The starting design is a nanobody of 118 residues directed at arsenite methyltransferase. All structures and outcomes described here come from computation, and none has been measured in an assay.

Target sequence: MFGIRKKALRAMSPGEIKEAVKAKYSRVAKEPCAPFNFPVGRDFALKVGYPEEILNTLPSSMYESFTGANNPQALAELKEGETVLDLGCGAGLDIYFYAKALGCQGRAYGLDISEDMVKKARINMEQAEIKNVEIKCGHSDRLPFTDNFFDVVASNGIYNLSPDKEAVMQEVYRVLKPGGRTVFCEIVLKEKAPKELKKNIDDWFRCIGGALSEEEFFSLMQKAGFKNIAIISKVRNARTGHPLAVCANARAYKP

Starting nanobody: QVQLQESGGGLVQAGGSLRLSCAASAADFSYYAMGWYRQAPGKERAAAAAAQPDGRTIAADSVKGRFTISRDNAKNTVYLQMNSLKPEDTAVYYCAALFFRYGGDEYWGQGTQVTVSS

Residues are numbered sequentially along each chain, not by an antibody scheme. The nanobody meets the target with its framework as well as its loops. Framework residues Tyr37 and Ala47, with Ala50 and Ile58 of CDR2, lie against the target loop running from Glu31 to Pro35. CDR3 continues along that loop to Pro39, reaches the target's Leu197 and Gly241 to Pro243, and hydrogen bonds through its backbone to the helical residues Asp203 and Arg206. At the edges, the binder's Arg56 meets the target's Asp43, while its Arg45 and Glu106 engage Phe2 and Lys6 near the target's N-terminus. Each mutant is compared with the parent, meaning the best design up to that point.

A50L enlarges a CDR2 alanine whose methyl group rests on the target's Pro35. The replacement is predicted to destabilize the complex severely. The mutant has no reliable docked position, so its contacts cannot be read. The likely explanation is that the two surfaces lie too close here to admit a leucine.

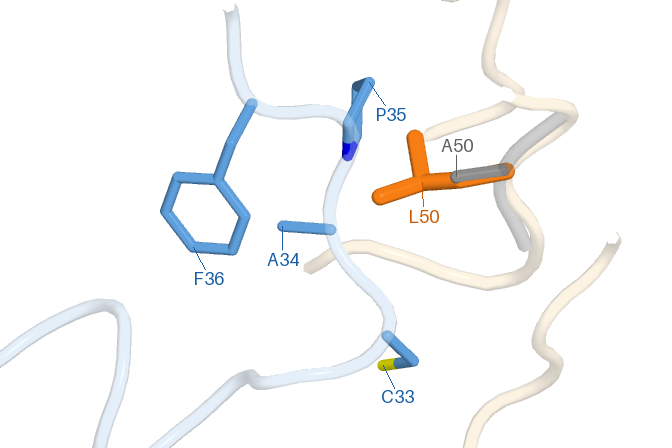
A50L overlaid on the parent's pose near target residues Cys33 to Phe36, with the old side chain in gray, the new one in orange and the target in blue. Only one of the repeated predictions is pictured each time, with dashes for its possible hydrogen bonds; only those that persist from model to model count as bonds in the text.

D105A removes a CDR3 carboxylate that sits near another negative charge, the target's Asp202. The result is a large predicted loss, and the binding mode becomes uncertain. The contacts do not explain this, since relieving repulsion would ordinarily help. The aspartate may support the shape of CDR3.

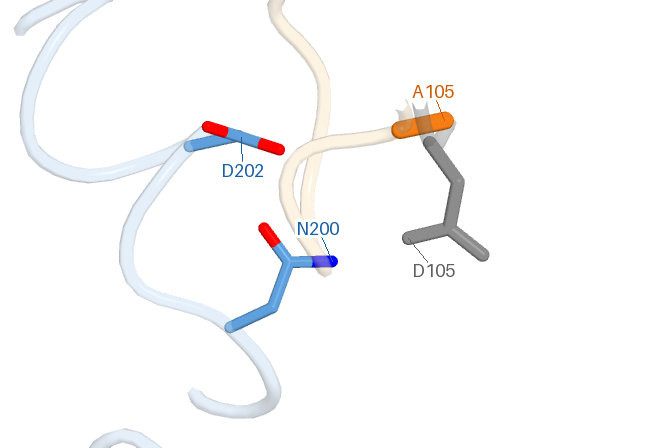
D105A superimposed on the parent's pose, beside the target's Asn200 and Asp202.

I58Y puts an aromatic ring in place of the CDR2 isoleucine that leans on the target's Cys33. This mutant comes out far behind in the prediction, with no trustworthy placement on the target. Tyrosine is longer and more rigid than isoleucine and probably cannot fit against this part of the loop.

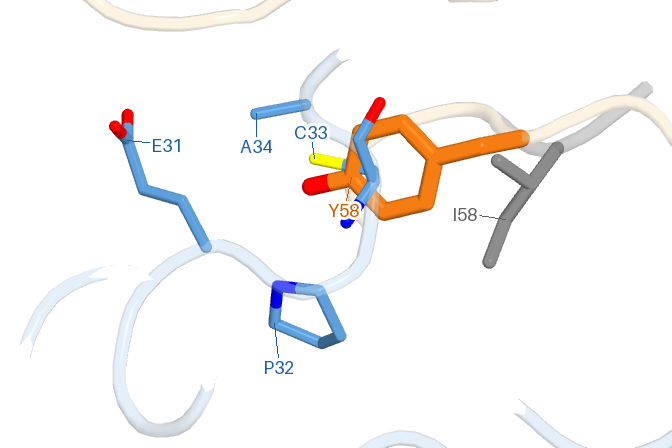
I58Y laid onto the parent's pose, with target residues Glu31 to Ala34.

I58V/F99Y shortens that same isoleucine and adds a hydroxyl to Phe99 in CDR3, whose backbone hydrogen bonds to the target's Arg206. The pair is predicted to boost binding greatly and becomes the parent. Val58 still touches Cys33, and Tyr99 keeps the backbone bond, so the contacts at these sites reveal little. Valine may let the surfaces settle closer, or tyrosine may better suit a partly exposed position, but neither replacement can be credited alone.

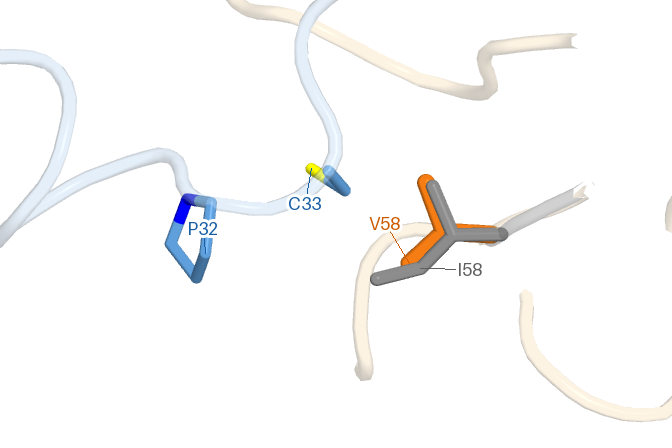
The I58V replacement next to the target's Pro32 and Cys33.

A50V adds a branched side chain at the alanine that now contacts both Ala34 and Pro35 of the target. It is expected to hurt badly, and the complex no longer takes on a well-defined arrangement. Valine is only modestly larger than alanine, so together with the leucine mutant this suggests that position 50 has almost no spare room.

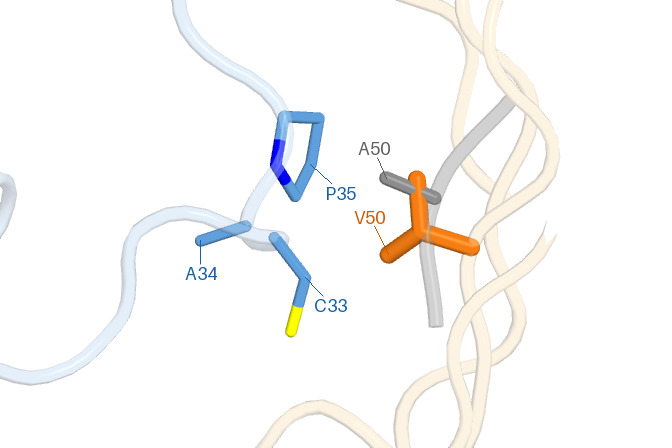
A50V alongside the target's Cys33, Ala34 and Pro35.

Q52K introduces a positive charge in CDR2, where the glutamine only grazes the target's Phe36. The prediction is a gain, and Lys52 is carried forward. The lysine donates a hydrogen bond to the backbone of the target's Val40. Its length and terminal amine plausibly turn a nearly idle position into a useful polar contact, in a region where the target also presents the acidic Asp43.

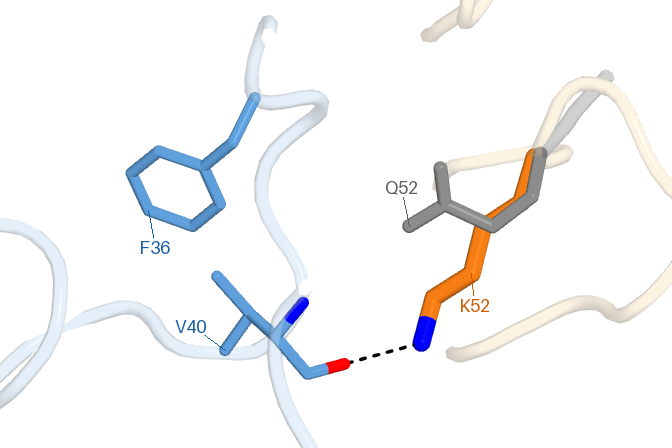
Q52K with the target's Phe36 and Val40.

G104E places an acidic side chain on a CDR3 glycine whose backbone hydrogen bonds to the target's Arg206. This is predicted to diminish binding sharply, leaving the nanobody without a dependable pose. Glycine may permit a backbone turn that other residues resist, and a glutamate would also bring more negative charge toward the target's Asp202 and Asp203.

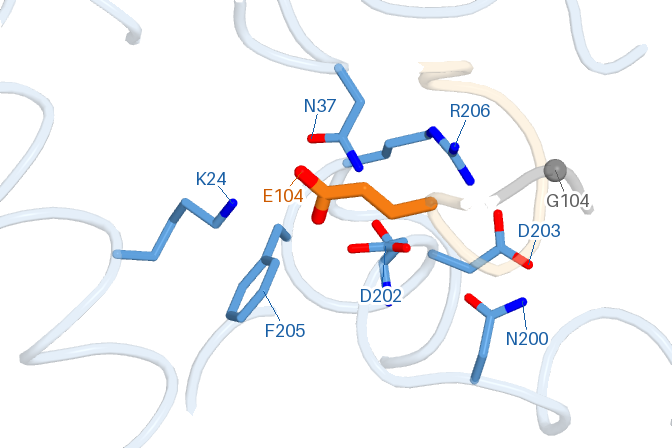
G104E overlaid on the parent's pose, among target residues including Asp202, Asp203 and Arg206.

R56H exchanges the CDR2 arginine, which lies against the target's Asp43 and forms a salt bridge with it, for a shorter and mostly neutral residue. The replacement is predicted to stabilize the complex and joins the parent. His56 keeps contact with Asp43 without the salt bridge, while the binder's Lys52 now also rests against that aspartate and pairs with its charge. One reading is that two long cations were competing for one carboxylate, and histidine makes room for the lysine.

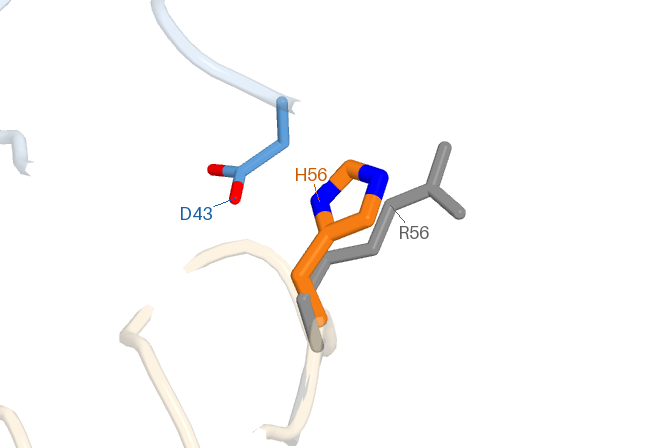
R56H beside the target's Asp43.

V58F swaps the valine on the target's Cys33 for a phenyl ring. The mutant falls far behind in the prediction and cannot be placed with confidence. Since tyrosine did much the same in the starting design, aromatic bulk looks a likelier cause than the hydroxyl group.

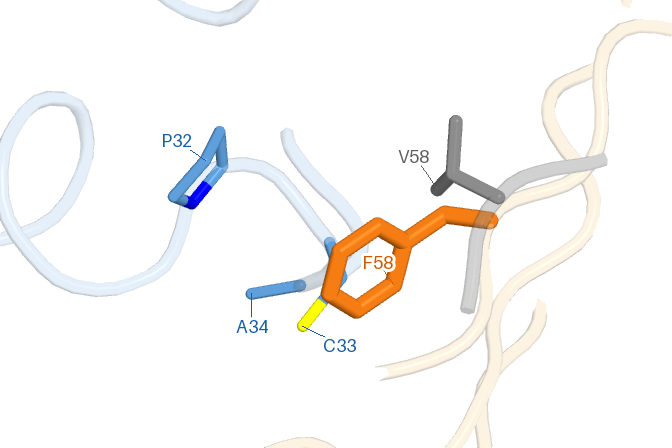
V58F superimposed on the parent's pose, near the target's Pro32, Cys33 and Ala34.

Y102S removes the CDR3 ring that nestles against the target's Leu197, Gly241, His242 and Pro243. A loss is predicted. Serine only brushes Leu197, His242 and a few neighbors, including Arg206 and Ile208. It appears too small to cover the surface that tyrosine buries between the helix and the loop.

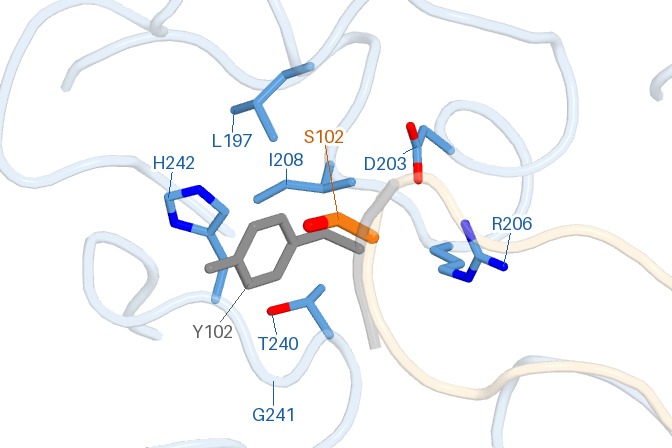
Y102S with surrounding target residues, including Leu197, Ile208 and His242.

A59L/Y99L enlarges a CDR2 alanine at the fringe of the target's Cys33 and replaces the CDR3 tyrosine whose backbone binds the target's Arg206. Together they are predicted to destabilize the complex substantially. Leu59 remains marginal to Cys33 and Leu99 preserves the hydrogen bond, so the contacts offer no explanation. The ring at 99 may brace CDR3, or the bulk at 59 may disturb the nanobody, and this mutant cannot separate the two.

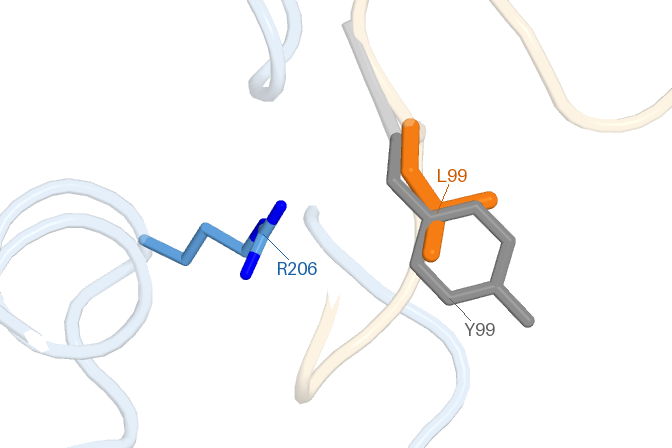
The Y99L replacement near the target's Arg206.

K52M/V58I takes away the lysine that bonds to the target's Val40 backbone and Asp43, and restores isoleucine in place of the valine on Cys33. The combination brings a large predicted loss. Met52 makes only glancing contact with the target's Pro35 and Phe36, while Ile58 still touches Cys33. The binder's Ala33 gains contact with Pro35, but its Ala50 loses a backbone-to-backbone hydrogen bond with Cys33. Methionine cannot supply lysine's polar bonds, and isoleucine may push the backbones apart, so either or both could be responsible.

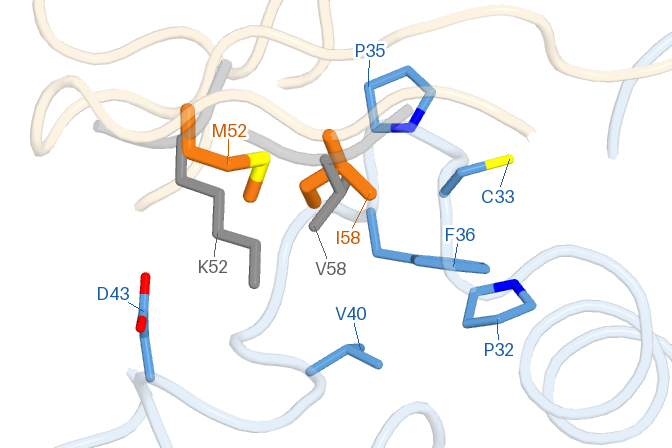
K52M/V58I with target residues including Cys33, Phe36, Val40 and Asp43.

F100R puts a charged side chain where a CDR3 phenylalanine lies across the target's Asn37, Phe38 and Pro39. It is expected to hurt considerably, and no convincing pose emerges. Arginine is probably a poor match for this largely nonpolar patch, and it could also be repelled by the target's Arg206.

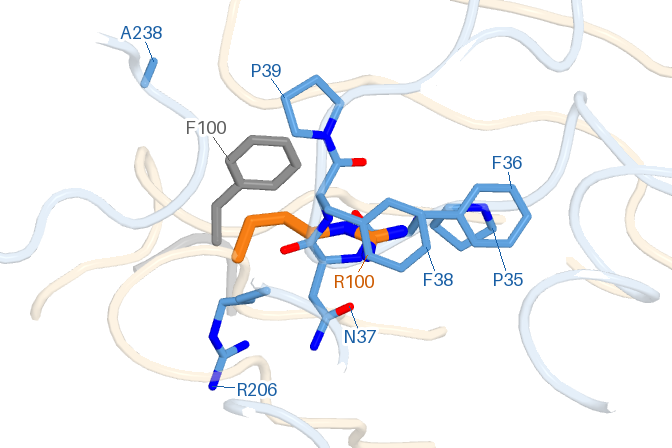
F100R laid onto the parent's pose, with target residues including Asn37, Phe38, Pro39 and Arg206.

F100V trims the same phenylalanine on Asn37, Phe38 and Pro39 to a small hydrophobic residue. Predicted binding is essentially unchanged, and the parent keeps Phe100. Valine retains only the Asn37 contact. The ring therefore seems dispensable, which suggests that arginine's problem is its charge or length more than the missing aromatic surface.

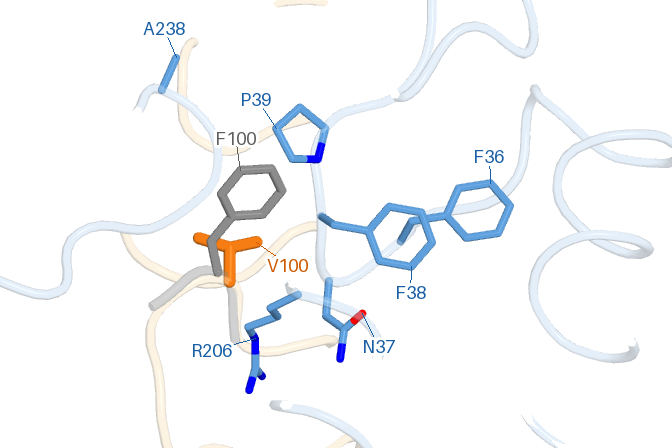
F100V near target residues Phe36 to Pro39, Arg206 and Ala238.

G35H adds an imidazole ring to a CDR1 glycine that lies just within reach of the target's Pro35. Binding is predicted to diminish steeply, and the docking becomes unreliable. The binder's Tyr37, Ala50 and Leu98 already surround that proline, so the glycine probably provides space that histidine would fill.

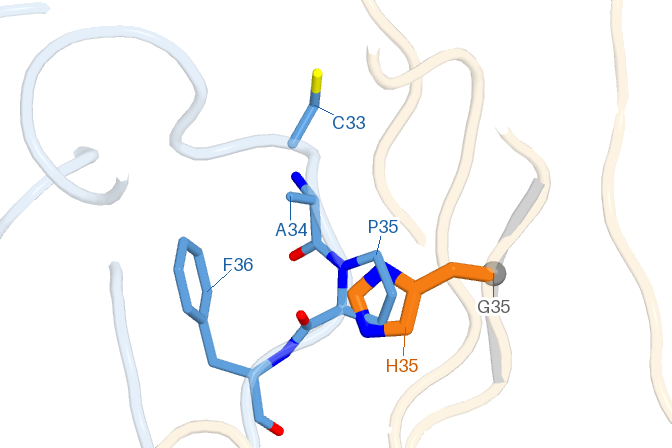
The binder's G35H overlaid on the parent's pose, facing target residues Cys33 to Phe36.

Y102D substitutes a carboxylate for the tyrosine seated on the target's Leu197 and Gly241 to Pro243. The mutant comes out behind in the prediction. Asp102 touches Leu197, Ile208 and His242, hydrogen bonds to Thr240 and forms a salt bridge with Arg206, but it also sits near the target's Asp203. The binder's Tyr99, Arg101 and Gly104 lose their backbone bonds to Arg206, while Phe100 gains such a bond. The new salt bridge apparently fails to repay the disrupted network and, as with serine, the missing ring.

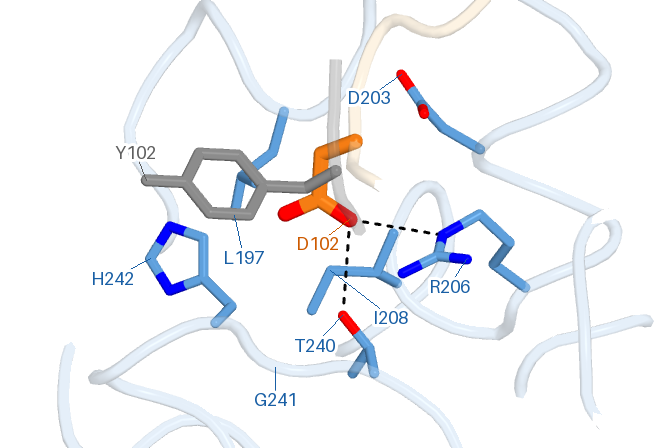
Y102D among target residues including Leu197, Asp203, Arg206 and Thr240.

The best design overall is I58V/F99Y/Q52K/R56H, which has a confidently modelled interface and is predicted to bind far better than the starting nanobody.

Final nanobody: QVQLQESGGGLVQAGGSLRLSCAASAADFSYYAMGWYRQAPGKERAAAAAAKPDGHTVAADSVKGRFTISRDNAKNTVYLQMNSLKPEDTAVYYCAALYFRYGGDEYWGQGTQVTVSS

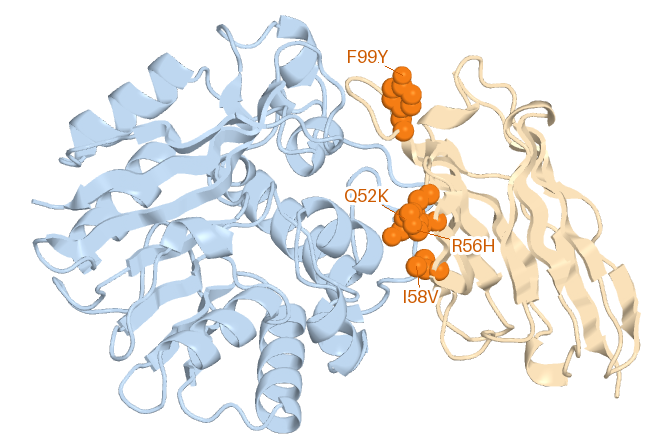
The whole final complex, with the target in pale blue, the nanobody in pale orange and the side chains that differ from the start as orange spheres.

Against this target, the predictions favor a close fit around the loop from Cys33 to Pro35. That means glycine at binder position 35, alanine at 50 and a compact aliphatic residue at 58, where valine arrived together with Tyr99. Larger residues at 35 and 50 and aromatics at 58 are best avoided. Near the target's Val40 and Asp43, the favored arrangement is lysine at 52 with the shorter histidine at 56.

In CDR3, the predictions favor preserving the backbone hydrogen bonds to the target's Arg206 and Asp203, with Gly104 left in place and, less certainly, a ring at 99. Position 102 does better with tyrosine against Leu197 and Gly241 to Pro243 than with a small polar or acidic residue. Position 100 accepts phenylalanine or valine but not arginine. Asp105 is worth keeping over alanine, despite its like-charged neighbor on the target.